Substitutions in an antibody Fv modelled against restriction endonuclease subunit S

The target was restriction endonuclease subunit S from Lactobacillales, possibly a single domain of it: MNSSVSSYYEKSGKMAHKIDVPHDDLPANWKWSRLSQLGILIRGSGIKKNETTAEGIGCVRYGELYTTYDYFFTSTKSFTTRKVAEKSKEIATSDILMTLTGENKEDIGKATVYLGEEKIVMGGDLTKLTGHNMNPVFLSLLLNSPQIISQKSSVATGNIIVHISNDKLGKMLVPVPPLPEQAKIVTQVEGLNLQISQLPE

The starting Fv, with heavy and light chains each numbered sequentially, was: VH: DVQLQQSGAELVRPGASVKLSCKASGYSIIVYFMHWVKQTPVHGLEWIGAINIYSGKTAYSQKFKGKATKTADKSSSTAYMELRSLTSEDSAVYYCTISFGWYQPLLYWGQGTLVTVSS VL: DIVMTQSPKSMSMSVGERVTLSCKASENVGNKLSWYQQKPEQSPKLLIYGASNRNTGVPDRFTGSGSATDFTLTLSSVQAEDLADYYCGQNAKYPLTFGAGTKLELK

Co-folded model of the target and the binder:
Amino acid sequence: MNSSVSSYYEKSGKMAHKIDVPHDDLPANWKWSRLSQLGILIRGSGIKKNETTAEGIGCVRYGELYTTYDYFFTSTKSFTTRKVAEKSKEIATSDILMTLTGENKEDIGKATVYLGEEKIVMGGDLTKLTGHNMNPVFLSLLLNSPQIISQKSSVATGNIIVHISNDKLGKMLVPVPPLPEQAKIVTQVEGLNLQISQLPE
Amino acid sequence: DVQLQQSGAELVRPGASVKLSCKASGYSIIVYFMHWVKQTPVHGLEWIGAINIYSGKTAYSQKFKGKATKTADKSSSTAYMELRSLTSEDSAVYYCTISFGWYQPLLYWGQGTLVTVSS
Amino acid sequence: DIVMTQSPKSMSMSVGERVTLSCKASENVGNKLSWYQQKPEQSPKLLIYGASNRNTGVPDRFTGSGSATDFTLTLSSVQAEDLADYYCGQNAKYPLTFGAGTKLELK
């Protein structure tokens, strides 16, 4: 059985982050699954810009997934007060975050994974996929793959402000390899990222 | 092709300490957790604790706090567990095993290290 | 701590028979349930994770099912190489806990 990490990687900046997923025929022991079967999608609660602080409890606001974090992060750019955090949803290590709001259909539902260990909280217009049994880096890469981006774009709504719901995200069909294959794919992507960062521009 | 290589069997006296090692190869260091599991005929499989190799953060079973200390050397991808104040009840096979996150399956297992505590 | 209860404790079989092993959790563990196989003088090997997902290389005669508190491992047609101890383990809450095991023996 072959890994389906296809050879196509986009050279943009210092990070390669594309993976190709199988189209119709899955390798042995791979399964199609709905995202809602892999874990639990929980929507965040609003954290307004004026509720952020220079220090305190780390928090993630949805715009930061577009501007600040790539496919993973270990610490937050934004912080909030304890009082605001108590009304917000917690993000655990290995939780996958996706945006529910954006400005175009090409990047709606952008995914990243929290790999830090500190207690942090999430703002509104975000969802988390928690309680999954997947390699968390693989899942983040998978959810940003072209096939999955196409599924998100096809069901997103709105003109000037684009939205996607937990229900629509949960219905997405994703290919799930066995855990060893997930780890192999991550290792290959990390190796390519190192090689790309060493290329002259 | 992840492999876990554990240190060799130990024969030790009561009251002594022992330090077990587990070296991992064949995968990315960013996301993995080394767990330690004790096996005896009487109690079966017992989880001792885990360490995030990258961050150094640990979790322990309450039963093993004070008995076991976990450390890691991420440059060599090696996890260590020191057992102290050994008694005959510490005689067991000790496994290291890997998961890719807190609260995730134990995917790869080492070959086990037999510890025998005898006077 | 979540107590994992396995039954039966042991079972004697003929090759080709269908086998069902039971594992019950004292609290809801969702689908955070794994099955491990241990042959004599070997380390445990992960067979099933997430209640129903087969690990790489696990034959399709092994099927995991169940959720919440009640789980089963079914072997549709036992082979000689399947004779081993089988453990369930939960990974929903720390400490991680395991059942006492079920021994499969040849009749």
């Amino acid at each position: 059985m072959n890994s389906s990490v296809s050879s196509y990687y986009e050279k943009s900046g210092k990070m390669a982050h594309k993976i190709d997923v199988p189209h119709d025929d899955l390798p042995a022991n791979w399964k199609w699954s709905r995202l809602s079967q892999l874990g639990i999608l929980i929507r965040g609660s609003g954290i307004k810009k004026n509720e952020t602080t220079a220090e305190g409890i780390g928090c993630v606001r949805y715009g930061e997934l577009y501007t600040t974090y790539d496919y993973f992060f270990t610490s937050t750019k934004s912080f909030t007060t304890r009082k605001v955090a108590e009304k917000s949803k917690e993000i655990a290590t290995s939780d996958i975050l996706m945006t529910l709001t954006g400005e175009n259909k090409e990047d709606i539902g952008k995914a990243t994974v929290y790999l830090g260990e500190e207690k942090i909280v999430m703002g509104g217009d975000l969802t988390k996929l928690t309680g999954h049994n997947m390699n968390p880096v693989f899942l983040s890469l998978l959810l940003n793959s072209p096939q999955i981006i196409s599924q998100k774009s096809s069901v997103a709504t709105g003109n000037i402000i684009v939205h996607i719901s937990n229900d629509k995200l949960g219905k997405m069909l994703v290919p799930v390899p066995p855990l060893p294959e997930q780890a192999k794919i991550v290792t290959q992507v990390e190796g390519l990222n190192l090689q790309i960062s060493q290329l002259p521009e | 092709d992840v492999q876990l290589q554990q240190s060799g069997a130990e024969l030790v006296r009561p009251g002594a300490s022992v330090k077990l090692s587990c070296k991992a190869s064949g995968y990315s260091i960013i996301v993995y957790f080394m767990h330690w599991v004790k096996q005896t005929p009487v109690h079966g499989l017992e989880w001792i604790g885990a360490i995030n190799i990258y961050s150094g953060k640990t979790a322990y079973s309450q039963k093993f706090k004070g008995k076991a200390t976990k450390t890691a050397d991420k440059s060599s991808s090696t996890a260590y567990m020191e057992l102290r104040s050994l008694t005959s009840e510490d005689s067991a096979v000790y496994y290291c095993t890997i998961s890719f996150g807190w609260y995730q399956p134990l995917l790869y297992w080492g070959q086990g290290t037999l510890v025998t505590v005898s006077s | 701590d979540i107590v994992m209860t396995q039954s039966p404790k042991s079972m004697s079989m003929s090759v080709g028979e269908r086998v069902t092993l039971s594992c019950k959790a004292s609290e809801n563990v969702g689908n955070k349930l794994s099955w491990y196989q241990q042959k004599p003088e070997q380390s445990p090997k992960l067979l099933i994770y997430g209640a129903s997902n087969r690990n790489t290389g696990v034959p399709d005669r092994f099927t995991g099912s169940g959720s919440a508190t009640d789980f089963t491992l079914t072997l549709s047609s036992v082979q000689a190489e399947d004779l081993a101890d089988y453990y369930c383990g939960q990974n929903a809450k720390y400490p991680l806990t395991f059942g006492a095991g079920t021994k499969l023996e040849l009749k």

All structures were computed, and every statement about binding rests on a prediction for the interface, not on a measurement.

Step 1. Heavy I29S, in CDR-H1, ranked far higher than the starting design and became the running best. The isoleucine had made no lasting contact with the target, whereas the serine hydrogen-bonded to target E190, a helix residue. Nearby, heavy Y27 gained contacts with target N135 and A183, and heavy I30 moved its packing from target E190 to L115. A small hydroxyl suits an exposed carboxylate, although the resettling of the loop may have mattered as much as the new bond.

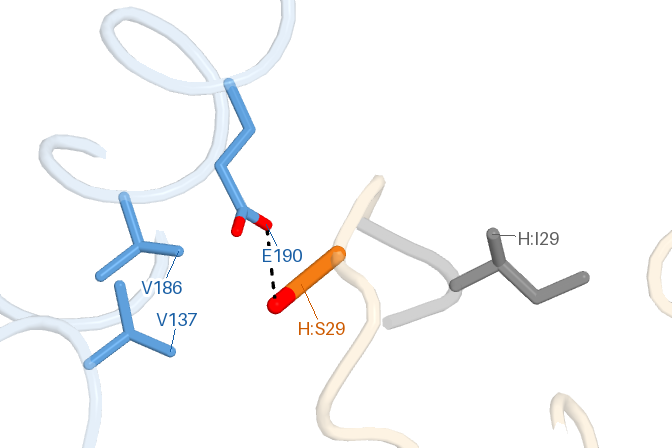
Heavy I29S beside target V137, V186 and E190, with the old side chain in gray, the new one in orange and target residues in blue. Dashes in these pictures mark polar contacts in a single prediction; some don't hold up in repeat predictions, and the text doesn't count them.

Step 2. Heavy Y27G was predicted to be neutral and was not kept. The tyrosine had hydrogen-bonded to target N135 and rested against A183; the glycine only grazed T187. Heavy S28 gained a hydrogen bond to target E190, while backbone bonds from heavy S28 to target T187 and from heavy I30 to target E190 disappeared. The ring's contacts therefore seemed dispensable.

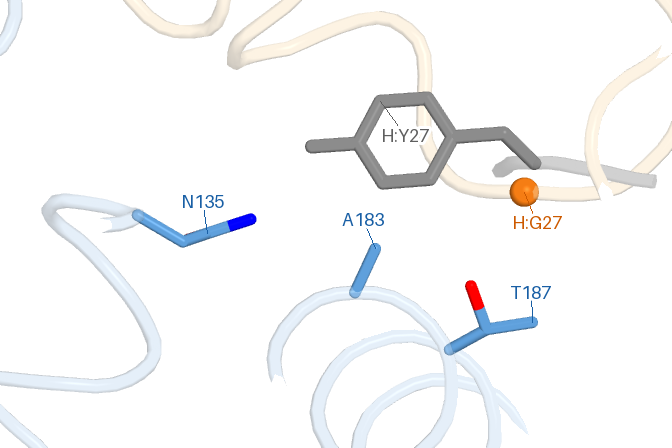
Heavy Y27G with target N135, A183 and T187.

Step 3. Heavy I30L scored level with the running best, which stayed unchanged. Both side chains lay against target F72 and L115, although the backbone hydrogen bond to target E190 was absent with leucine. This hydrophobic patch apparently accepted either branching pattern.

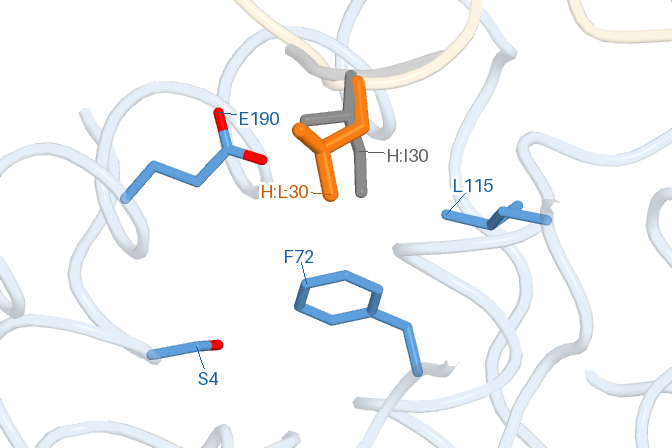
Heavy I30L near target F72, L115 and E190.

Step 4. Heavy Q104R, in CDR-H3, was predicted to destabilize the complex strongly and was discarded. The glutamine had hydrogen-bonded to the backbone of target H132 and M134 and leaned on N133. Arginine preserved these interactions and added contacts with H132, but heavy Y27 lost target N135 and A183, and heavy V31 lost target P136. The longer, charged side chain may have fitted this target loop only at a cost to the surrounding interface.

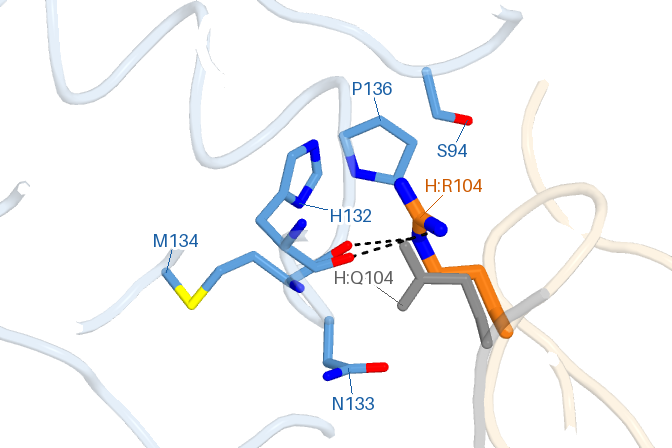
Heavy Q104R against target H132, N133 and M134.

Step 5. Heavy G101D ranked lower than the running best and was dropped. Where the glycine had only brushed target S94, the aspartate pressed against it and formed a hydrogen bond. Further along CDR-H3, however, heavy P105 lost its packing with target N133, and heavy L107 with target P180. Glycine probably allowed a loop shape worth more than the added bond.

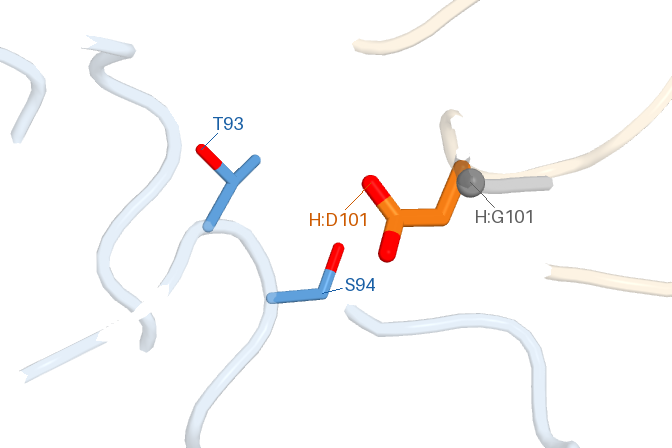
Heavy G101D next to target T93 and S94.

Step 6. Heavy Y108K scored far below the running best and was rejected. The tyrosine, at the end of CDR-H3, had lain against target P180, while the lysine found no stable partner on the target. Aromatic rings stack well on proline, and a flexible, charged chain was plausibly a poor replacement.

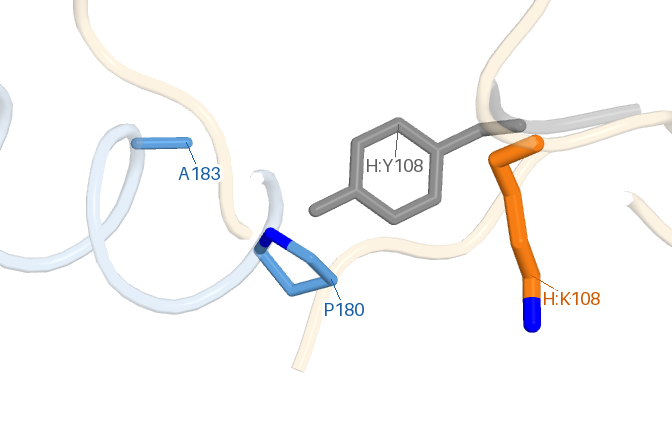
Heavy Y108K with target P180 and A183.

Step 7. Heavy Y54R, in CDR-H2, was predicted to be beneficial and joined heavy I29S in the running best. Neither residue held a persistent contact with the target, and the only other change was that heavy Y27 left target N135 and A183. The contacts did not explain the gain.

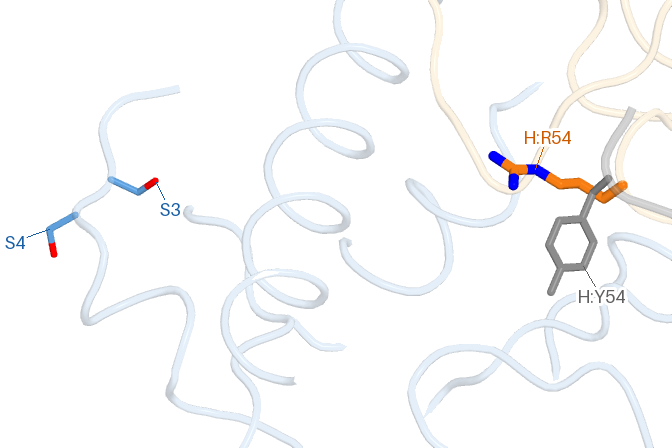
Heavy Y54R near target S3 and S4.

Step 8. Heavy Y108S ranked lower than the new running best and was not retained. The tyrosine now touched target P180 and A183 only lightly, yet with serine both contacts vanished and heavy L107 also came away from target P180. Since a small, uncharged residue also cost something, the charge of lysine was unlikely to be the whole explanation for step 6. The ring may have helped to position its neighbour.

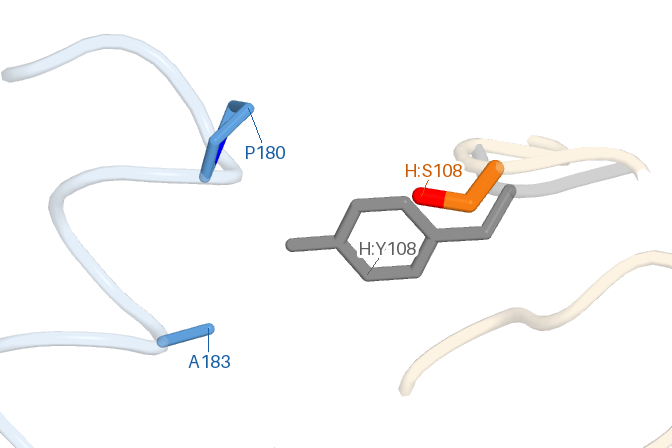
Heavy Y108S with target P180 and A183.

Step 9. Heavy N52W, in CDR-H2, was predicted to be strongly deleterious and was set aside. The asparagine had hydrogen-bonded to target E117; the tryptophan instead lay against target F72, T74 and L115, and the Fv settled in a different position. Heavy I30 and V31 both lost target L115, and V31 also lost P136, while heavy Y27 picked up target P180, A183 and K184. The bulky indole appeared to displace CDR-H1 from its hydrophobic patch while sacrificing a well-matched polar bond.

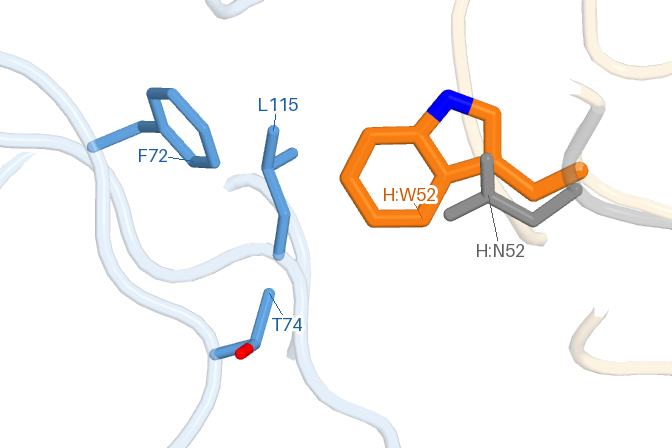
Heavy N52W with target F72, T74 and L115, the old binder being laid onto the new pose.

Step 10. Heavy Y108R ranked far lower, leaving the running best as it was. The tyrosine's light contacts with target P180 and A183 were lost, arginine made no lasting ones, and heavy L107 again parted from target P180. All three replacements thus fared worse than tyrosine, the two basic ones most of all. This suggested a supporting role for the ring and an extra penalty for a long, positively charged chain.

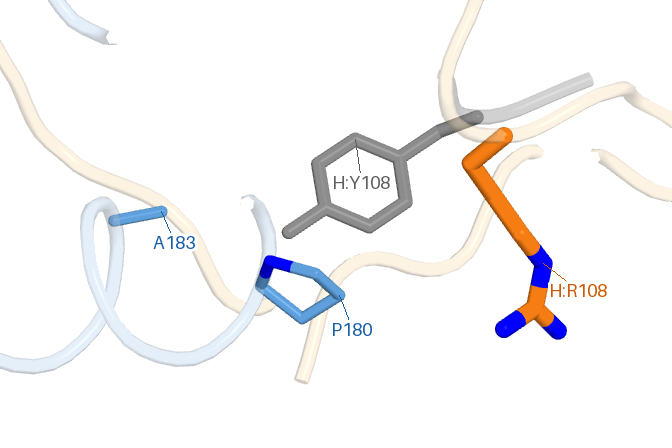
Heavy Y108R with target P180 and A183.

Step 11. Light K32T, in CDR-L1, was predicted to cause a large destabilization and was not adopted. The lysine had lain along target G131 and hydrogen-bonded to N133 and to the backbone of G131 and H132. Threonine made only glancing contact with N133. New hydrogen bonds from heavy S29 to target E190 and from light Y49 to target L179 did not compensate. Threonine presumably lacked the reach to the backbone carbonyls, which are good partners for a lysine amino group.

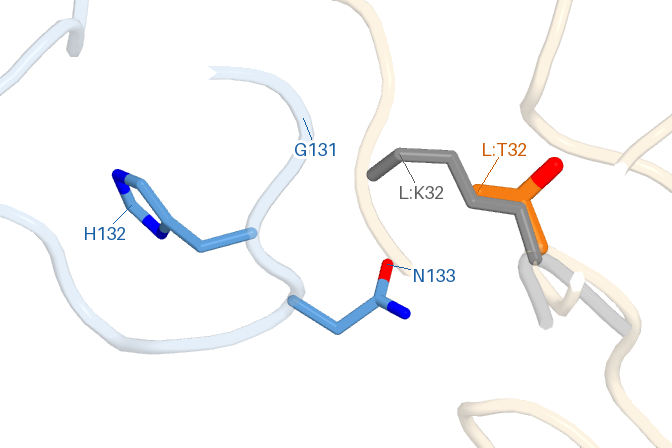
Light K32T facing target G131, H132 and N133.

Step 12. Heavy W102Q, in CDR-H3, scored far below the running best and was abandoned. The tryptophan had covered target T93 and E117 and hydrogen-bonded to E117, whereas the glutamine merely skimmed T93 and S94. Heavy I30 lost target L115 and V137, and heavy P105 lost target N133, despite new packing of heavy N52 with target E117 and heavy R54 with target T74. The indole's combination of a broad face and a hydrogen-bond donor seemed to anchor this region.

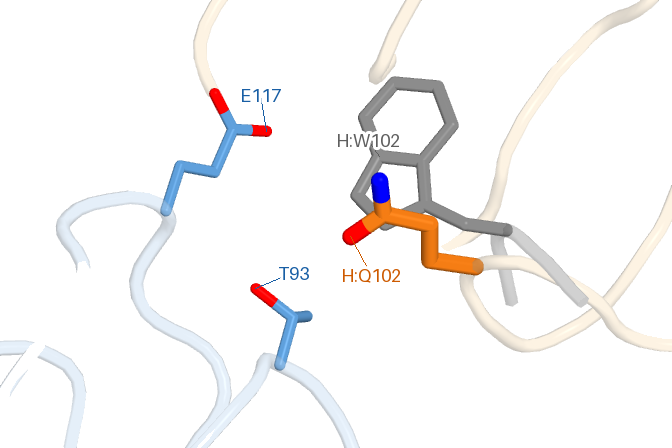
Heavy W102Q with target T93 and E117.

Step 13. Heavy S29H ranked about equal to the running best, so serine stayed. By this stage the serine was only in loose contact with target V186 and E190. Histidine hydrogen-bonded to target N135 and packed against V186, and heavy K57 gained a salt bridge to target E117. Together with step 1, this suggested that a polar residue here mattered more than small size or a particular bond to E190.

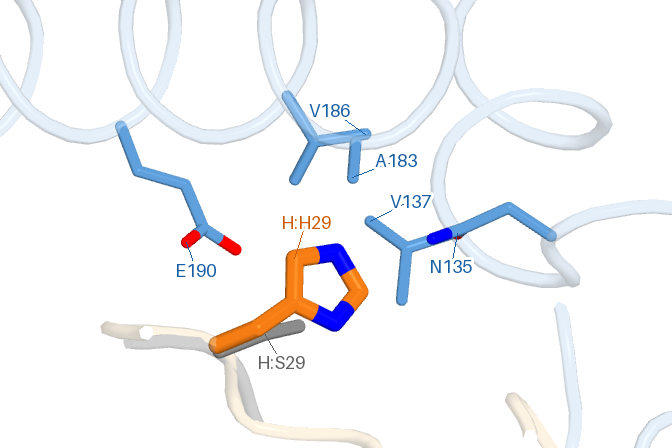
Heavy S29H among target N135, V186 and E190.

Step 14. Heavy K57H, in CDR-H2, was predicted to be highly deleterious and was not carried forward. Both residues rested against target E117, so the contacts alone did not account for the loss. One possible reason was that a largely uncharged histidine could not replace the attraction between lysine and glutamate.

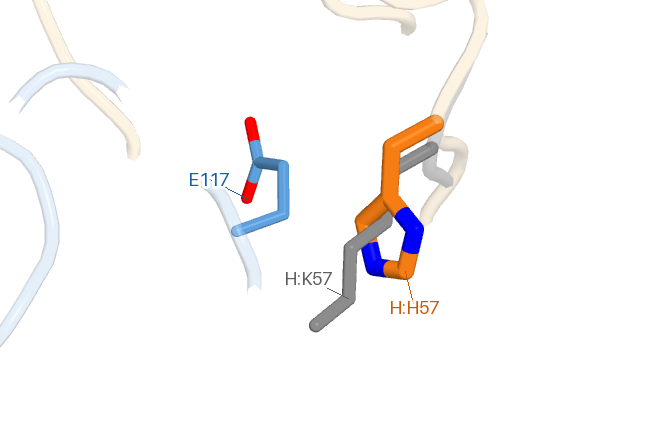
Heavy K57H beside target E117.

Step 15. Light S52R, in CDR-L2, scored below the running best and was rejected. Serine and arginine alike made only marginal contact with target K31. Heavy Y27 regained target N135 and A183, and light K32 gained packing with target N133, so no lost contact explained the result. Placing a positive charge near the target lysine may have been unfavourable.

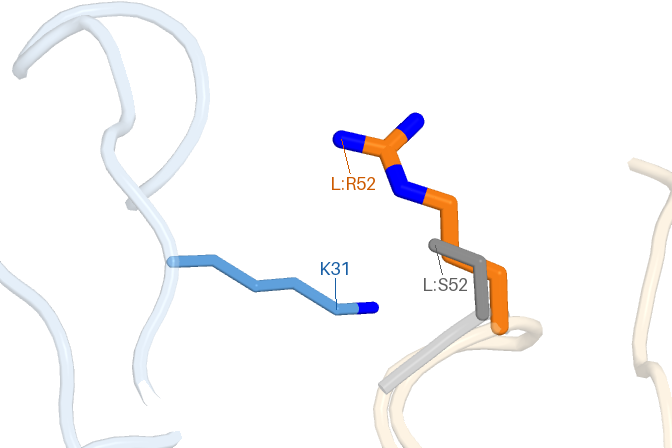
Light S52R near target K31.

Step 16. Light N53Y, also in CDR-L2, was predicted to stabilize the complex and became the running best. The asparagine had scarcely reached target K31. The tyrosine packed against target K31 and V176 and hydrogen-bonded to S33, all strand residues. Its ring probably covered the valine and the aliphatic part of the lysine while its hydroxyl found a polar partner.

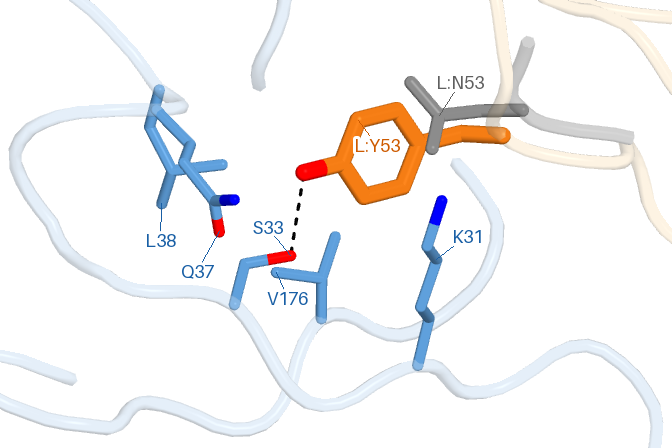
Light N53Y with target K31, S33 and V176.

The best design overall carried heavy I29S, heavy Y54R and light N53Y, and its sequence was: VH: DVQLQQSGAELVRPGASVKLSCKASGYSSIVYFMHWVKQTPVHGLEWIGAINIRSGKTAYSQKFKGKATKTADKSSSTAYMELRSLTSEDSAVYYCTISFGWYQPLLYWGQGTLVTVSS VL: DIVMTQSPKSMSMSVGERVTLSCKASENVGNKLSWYQQKPEQSPKLLIYGASYRNTGVPDRFTGSGSATDFTLTLSSVQAEDLADYYCGQNAKYPLTFGAGTKLELK

It ranked far higher than the starting design, and its interface was predicted with confidence. In this model heavy S29 hydrogen-bonded to target E190, heavy R54 reached the backbone of target L115, and heavy K57 formed a salt bridge with target E117.

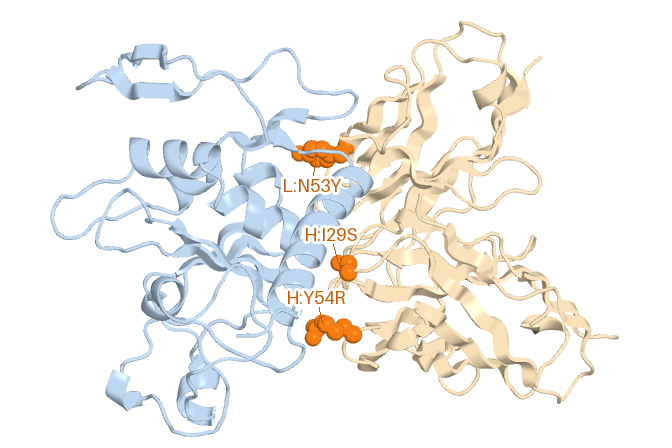
The whole final complex, with the target in pale blue, the binder in pale orange and the side chains that differ from the start as orange spheres.

Overall, the predictions favoured keeping the partners of two target loops. Around target E117, these were a compact amide at heavy 52, lysine at heavy 57 and tryptophan at heavy 102. Along target G131 to M134, they were glutamine at heavy 104 and a long hydrogen-bond donor, lysine, at light 32. Glycine at heavy 101 and tyrosine at heavy 108 were also preferred, perhaps for supporting CDR-H3. At the edges, the models favoured serine or histidine at heavy 29, arginine over tyrosine at heavy 54, and tyrosine at light 53 against target K31, S33 and V176. Isoleucine and leucine served equally at heavy 30, against target F72 and L115.

The predictions disfavoured bulk at heavy 52, shorter side chains at light 32 and heavy 102, histidine at heavy 57, aspartate at heavy 101, and positive charge at heavy 104, heavy 108 and light 52. An added local contact was no assurance of better predicted binding, particularly when neighbouring residues lost theirs.